# Antibody side chains at the edge of a PepSY domain

A surface made of β-strands and a short turn poses a mixed chemical problem. Its charged side chains and exposed backbone groups give up water when covered and need polar partners in return, while the aliphatic side chains among them call for close nonpolar contact. The site considered here is such a surface, on a PepSY domain-containing protein from Gammaproteobacteria, and the binder is an antibody Fv.

Target sequence: MLLAALLLTSDAAALGNRQPEVTKEQATQLAQQRYPGKVLKVQTETRHYRVRLIQADGRVITVLVDNRTGRVERDEK

Starting Fv: VH: QVQLVQSGAEVKKPGASVKLSCKASGYTFTNHELNWVRQAPGQGLEWIGRIVPVYDKTSYAQKFQGRATLTADESTSTAYMELSSLRSEDTAVYFCARGSDYDDSLSFEYWGQGTLVTVSS VL: DIQMTQSPSSLSASVGDRVTITCRASQSVSNYLNWYQQKPGKAPKLLIYAADDLESGVPSRFSGSGSGTDFTLTISSLQPEDFATYYCQQTLSTPYTFGQGTKVEIK

Binder residues are marked HC (heavy chain) or LC (light chain) and are numbered sequentially along each chain, without an antibody numbering scheme. However plausible they seem, all the structures and binding effects below are computed, and none is measured.

In the starting model, CDR-H2 lies along target K38 and the stretch from I54 to G58, with CDR-H1 beside target L40. CDR-H3 and the light chain gather around target R59, and CDR-H3 also reaches target R74. Each step alters the best design so far and is compared with it.

## Step 1: HC Y55R

HC Y55, in CDR-H2, rests against target K38, I54, Q55 and A56 and hydrogen-bonds to the backbone of K38 and I54. Provided arginine takes its place, the binder's hold is predicted to loosen greatly, so the starting design stays.

The variant has no reliable docked structure. A flexible cation probably replaces the ring poorly, especially beside target K38.

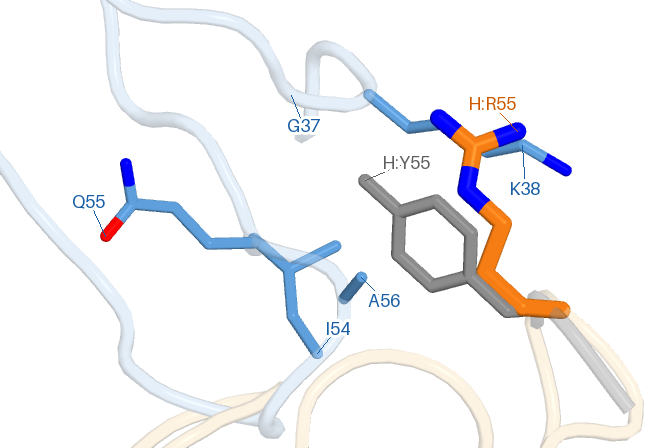
HC Y55R is overlaid on the earlier pose near target K38, I54, Q55 and A56, with the old side chain gray, the new one orange and target residues blue. Throughout, dashed lines are the polar contacts of just the one model drawn; the discussion ignores those that don't recur across predictions.

## Step 2: HC Y55W + HC L106Y

Tryptophan replaces the same tyrosine, while tyrosine replaces HC L106, a CDR-H3 residue lying against target R59. The pair likely disfavors complex formation by a wide margin and is dropped.

Again no dependable pose emerges. Both side chains grow, and tryptophan cannot put a donor where the tyrosine hydroxyl sits, but either substitution could be responsible.

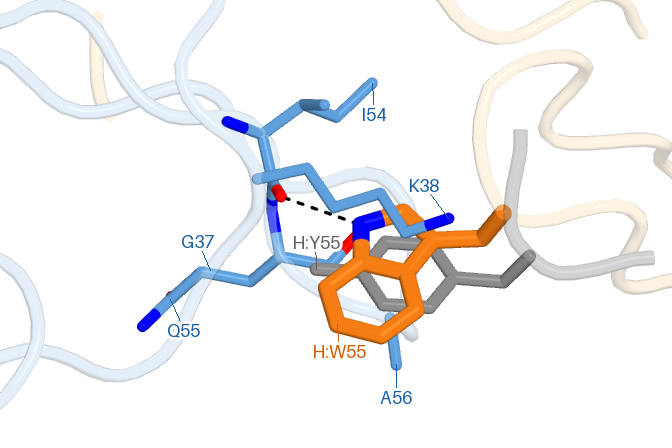
HC Y55W is shown with target G37, K38, I54, Q55 and A56.

## Step 3: HC K57Y + HC D104R

HC K57 in CDR-H2 only grazes target A56. HC D104 in CDR-H3 forms a salt bridge with target R74, contacts R59 and hydrogen-bonds to it through its own backbone. By the model's reckoning, the double variant is a much weaker binder, and it is set aside.

Its placement on the target is uncertain. Repulsion between the new arginine and target R59 and R74 is a reasonable suspect, although the added tyrosine cannot be cleared.

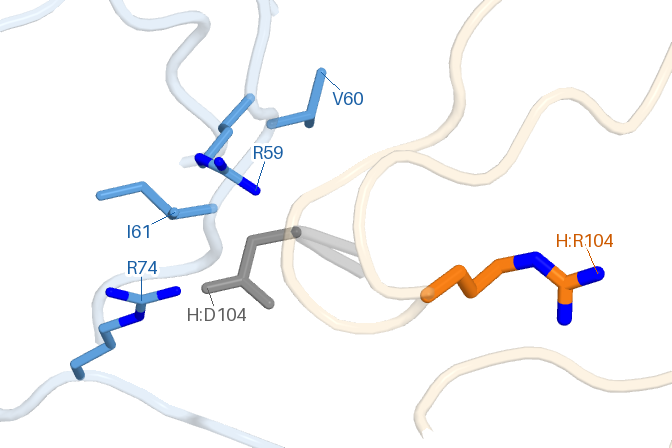
HC D104R is overlaid on the earlier pose beside target R59, V60, I61 and R74.

## Step 4: HC D104L + HC S105Y

Here the aspartate that pairs with target R74 becomes leucine, and HC S105, at the fringe of target R59, becomes tyrosine. The prediction is that binding is essentially flat, so the starting design remains.

HC L104 loses the salt bridge but keeps the backbone bond to target R59, and HC Y105 merely brushes target R59 and E76. The backbone of HC D101 gains a hydrogen bond to target R52. Either the salt bridge contributes little or the other changes offset its loss.

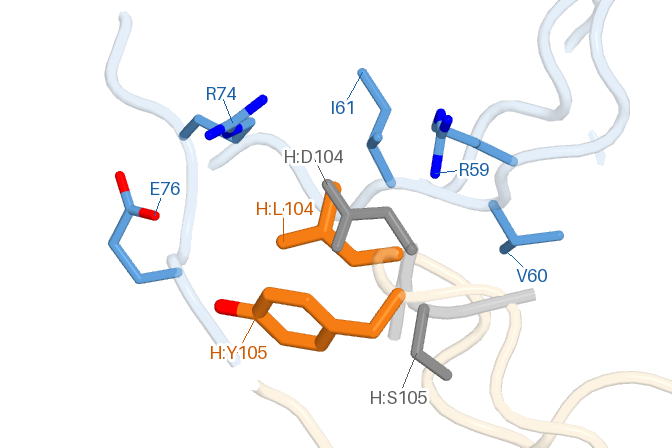
HC D104L + HC S105Y is shown with target R59, I61, R74 and E76.

## Step 5: HC N31H + HC V54I

HC N31 in CDR-H1 leans on target L40. HC V54 in CDR-H2 contacts target K38 and I54, and its backbone hydrogen-bonds to K38. With both substitutions present, the hold on the target is predicted to tighten, and this variant becomes the best design so far.

The new residues keep the same partners. Slightly larger side chains may cover this aliphatic patch more fully, but the contacts do not show which substitution matters.

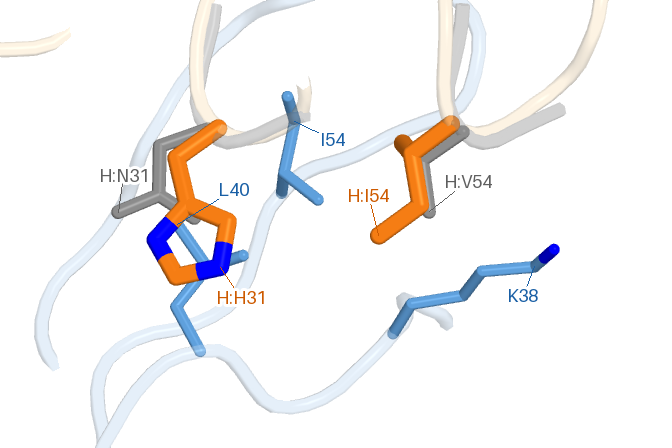
HC N31H + HC V54I is shown with target K38, L40 and I54.

## Step 6: HC E33A + HC Y55F

HC E33 in CDR-H1 makes only marginal contact with target G58, whereas HC Y55 bonds to the backbone of target K38 and I54. The pair likely disfavors complex formation strongly and is not retained.

HC A33 remains marginal. HC F55 keeps the ring contacts and adds target G37, but the hydrogen bonds vanish with the hydroxyl. That is the visible loss, though the alanine may carry its own cost.

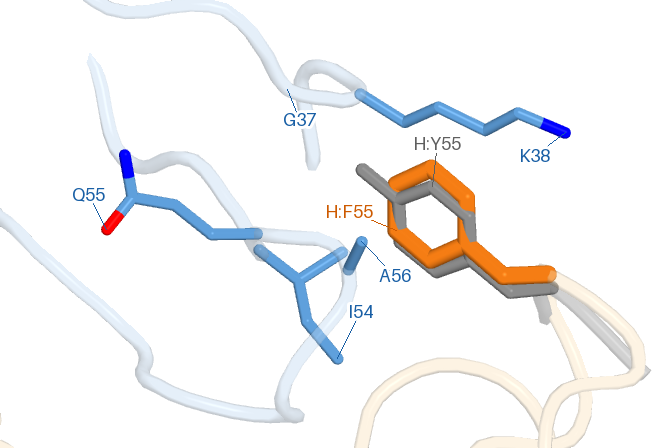
HC Y55F is shown among target G37, K38, I54, Q55 and A56.

## Step 7: HC K57S

Serine replaces the CDR-H2 lysine that skims target A56. By the model's reckoning, the variant binds about as well as the best design so far, which stays in place.

HC S57 is just as peripheral, suggesting that the lysine's length and charge contribute little.

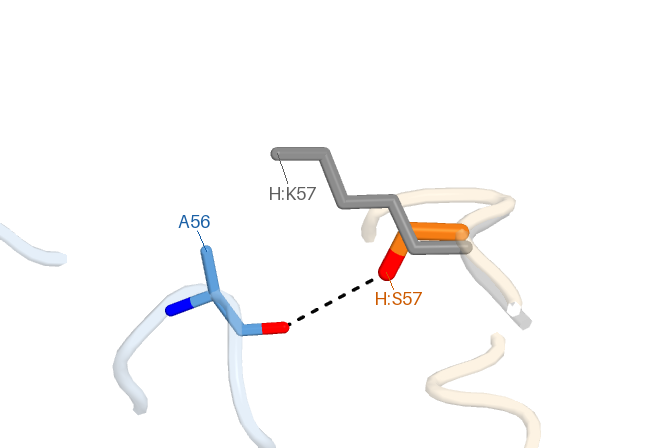
HC K57S is shown beside target A56.

## Step 8: HC Y55F

This substitution alone removes the hydroxyl that engages the backbone of target K38 and I54. The computed verdict is that binding is down, and the tyrosine is kept.

The ring still lies against target K38, I54, Q55 and A56, so the penalty plausibly comes from covering backbone groups without giving them a partner. The loss is smaller than in step 6, implying that HC E33A adds a cost there that its contacts do not explain.

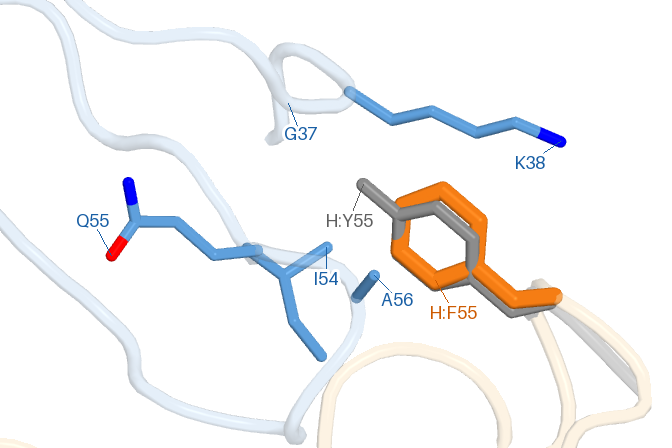
HC Y55F is shown against target K38, I54, Q55 and A56.

## Step 9: LC S93A

LC S93, in CDR-L3, sits at the very edge of target R59. With alanine there, the binder's hold is expected to stay about the same, and the substitution is not adopted.

LC A93 makes no persistent contact, while HC K57 settles against target A56. The serine hydroxyl appears dispensable.

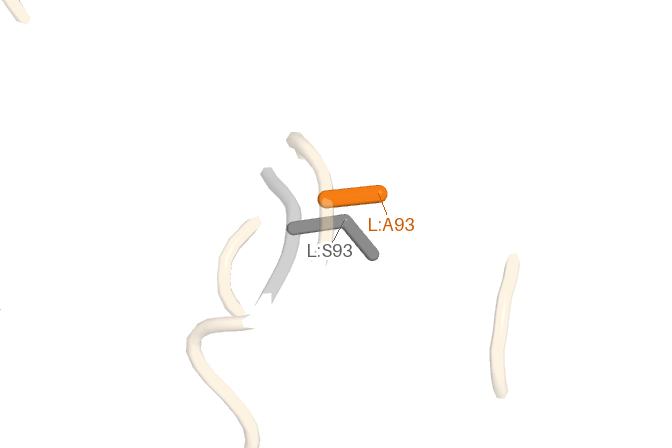
LC S93A is shown, with no target residue near enough to be drawn.

## Step 10: HC Y55F + LC L92S

Removal of the backbone-binding hydroxyl is now paired with a substitution at LC L92, whose main chain hydrogen-bonds to target R59. The combination likely disfavors complex formation and is discarded.

LC S92 keeps that bond, which needs no particular side chain. HC D103 gains contact with target I61 and hydrogen bonds to T62, while HC D104 stops resting on R59. The outcome resembles step 8, so the missing hydroxyl could account for it.

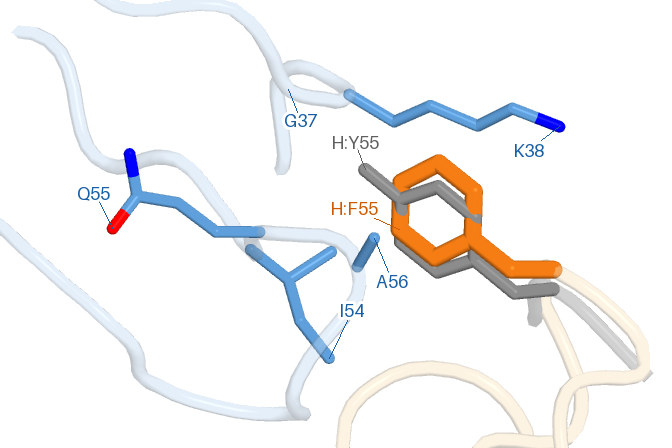
HC Y55F is shown with target G37, K38, I54, Q55 and A56.

## Step 11: HC Y55Q

Glutamine offers hydrogen bonding without the ring that spans target K38 and I54 to A56. By the model's reckoning, this variant is a far weaker binder, and it is not kept.

The model cannot place it with confidence. Taken with the other replacements, this suggests that the site needs both the ring and a hydroxyl held at its tip.

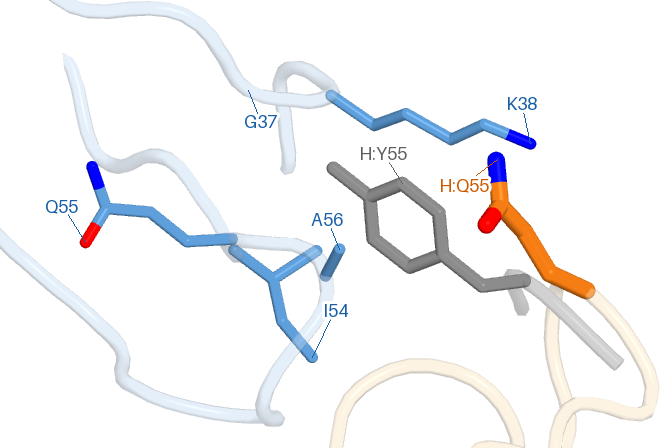
HC Y55Q is overlaid on the earlier pose near target K38, I54, Q55 and A56.

## Step 12: HC D104E

The acid that pairs with target R74 and contacts R59 is lengthened by a methylene. Predicted binding is roughly flat, so aspartate stays.

HC E104 preserves the salt bridge and the backbone bond to target R59, while its side chain now rests on I61 instead of R59. The site seems to accommodate either length.

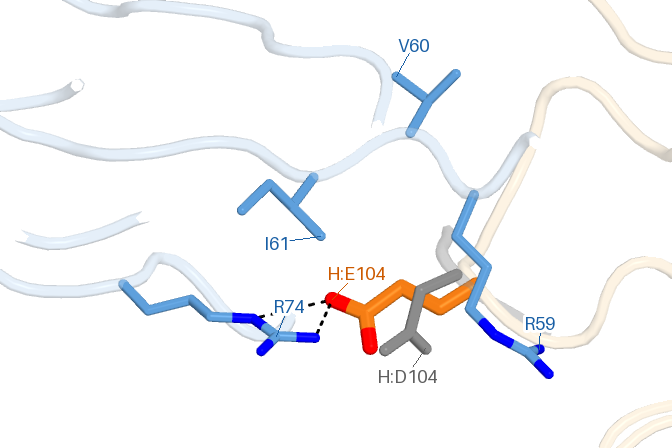
HC D104E is shown with target R59, V60, I61 and R74.

## Step 13: LC D53M

LC D53, in CDR-L2, has only a glancing contact with target K77. Provided methionine is present, the hold is predicted to change little, and the best design so far stands.

LC M53 finds no lasting partner. Meanwhile HC D104 loses its contacts with target R59 and R74, and HC D103 takes over the salt bridge, touches I61 and bonds to the T62 backbone. CDR-H3 may have alternative arrangements of similar merit.

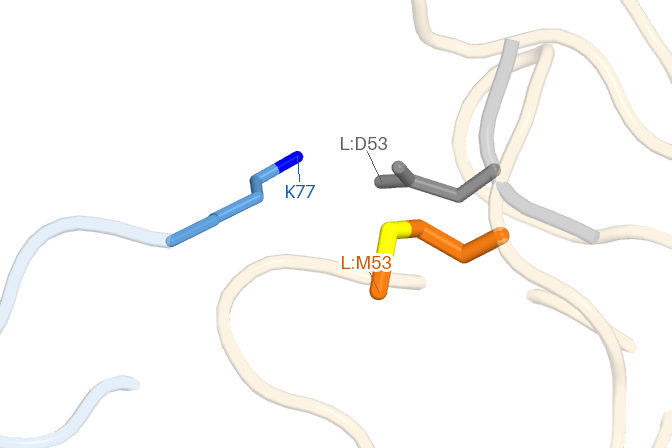
LC D53M is shown near target K77.

## Step 14: HC E33D + HC R50Y

HC E33 lies just within reach of target G58. HC R50, in CDR-H2, rests on target D57 and hydrogen-bonds to its backbone. The pair likely disfavors complex formation heavily and is rejected.

HC D33 now meets target G58 more closely and HC K57 contacts A56, but HC Y50 touches D57 without the hydrogen bond. Losing that bond and a positive charge near the aspartate may explain the result, although the substitutions are not separated.

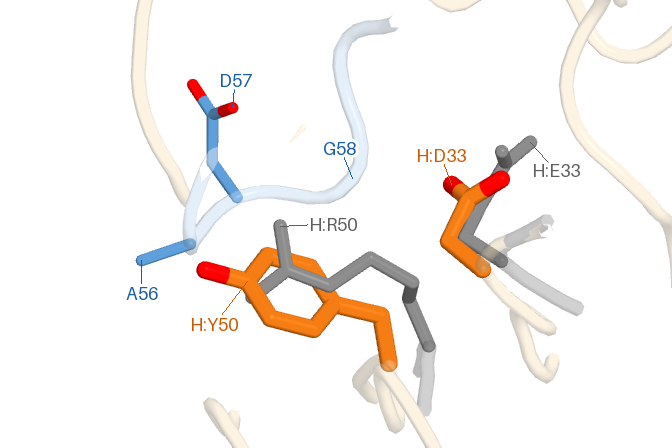
HC E33D + HC R50Y is shown with target A56, D57 and G58.

## Step 15: HC Y55F + HC L106F

Phenylalanine replaces both the tyrosine bonded to the target backbone and the leucine against target R59. By the model's reckoning, the variant binds much more weakly, and neither substitution is kept.

No trustworthy pose results. Since HC Y55F alone costs less and still docks, the ring at HC 106 probably adds to the damage, perhaps by crowding target R59.

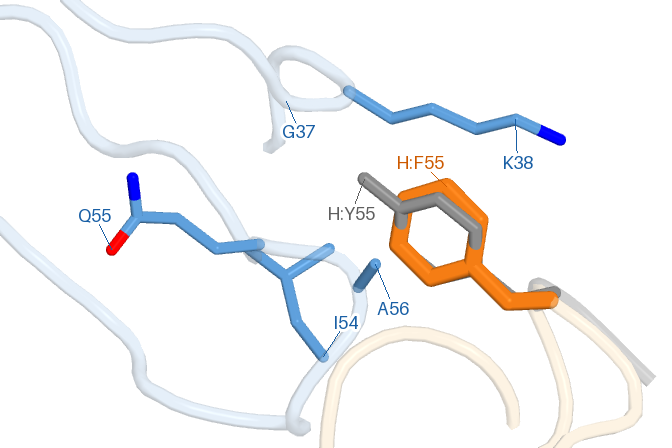
HC Y55F is shown beside target G37, K38, I54, Q55 and A56.

## Step 16: HC R50K + HC V52T

HC R50 bonds to the backbone of target D57, and HC V52 covers D57 and G58. The prediction for this pair is that binding is sharply down, so both original residues stay.

The complex has no well-defined geometry. Lysine keeps the charge but lacks arginine's reach and planar donor group, while threonine brings a hydroxyl into a nonpolar contact. Either could unsettle the fit against the turn.

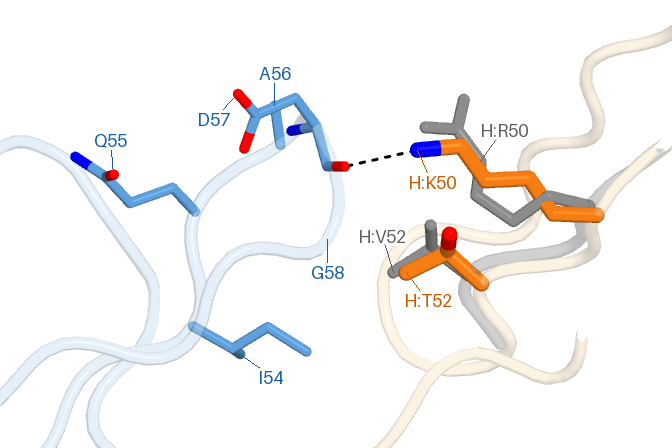
HC R50K + HC V52T is shown along the target stretch from I54 to G58.

## Step 17: HC H32R

HC H32, in CDR-H1, makes only slight contact with target I54. Provided arginine replaces it, the binder's hold is predicted to tighten, and the variant becomes the best design so far.

HC R32 reaches target V60, although it also brings its charge close to target R52. The added contact from its long side chain may outweigh that repulsion. In this model the backbone of HC D101 also hydrogen-bonds to target R52.

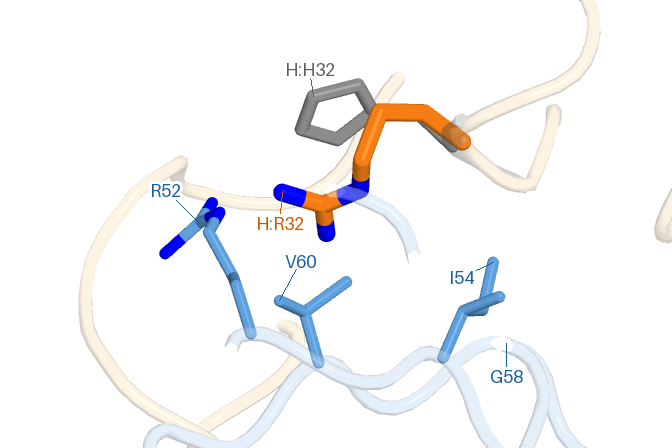
HC H32R is shown with target R52, I54, G58 and V60.

## The resulting design

The best design overall carries HC N31H + HC H32R + HC V54I. It is predicted to bind far better than the starting Fv, with moderate confidence in the modelled interface.

Final Fv: VH: QVQLVQSGAEVKKPGASVKLSCKASGYTFTHRELNWVRQAPGQGLEWIGRIVPIYDKTSYAQKFQGRATLTADESTSTAYMELSSLRSEDTAVYFCARGSDYDDSLSFEYWGQGTLVTVSS VL: DIQMTQSPSSLSASVGDRVTITCRASQSVSNYLNWYQQKPGKAPKLLIYAADDLESGVPSRFSGSGSGTDFTLTISSLQPEDFATYYCQQTLSTPYTFGQGTKVEIK

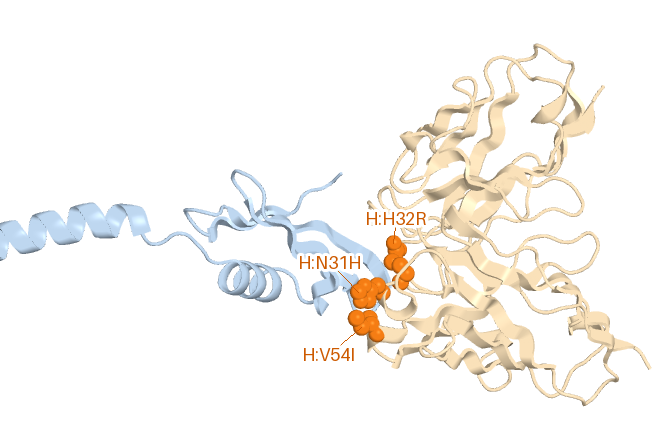
The final complex is shown with the target pale blue, the binder pale orange and the side chains that differ from the start as orange spheres.

## What the target asks of a binder

The predictions most clearly favor tyrosine at HC 55, with its ring against target K38 and I54 to A56 and its hydroxyl bonded to the backbone. Around it they favor fuller coverage of the aliphatic surface: histidine at HC 31 on target L40 and isoleucine at HC 54 on target K38 and I54, supported only as a pair, and arginine at HC 32 reaching V60.

At the target D57–G58 turn, they favor retaining HC R50 as a backbone donor and HC V52 as a compact nonpolar neighbor. Target R59 is held by HC L106, LC Y32 and the backbones of HC D104, LC T91 and LC L92. Either acid suits HC 104 opposite target R74, though that salt bridge may be dispensable. The peripheral HC 57, LC 53 and LC 93 tolerate their single substitutions without benefit.

The foremost change to avoid is replacing HC Y55. On the weaker evidence of paired substitutions, the predictions also disfavor aromatic residues at HC 106, a positive charge at HC 104 and changes to HC E33, R50 or V52.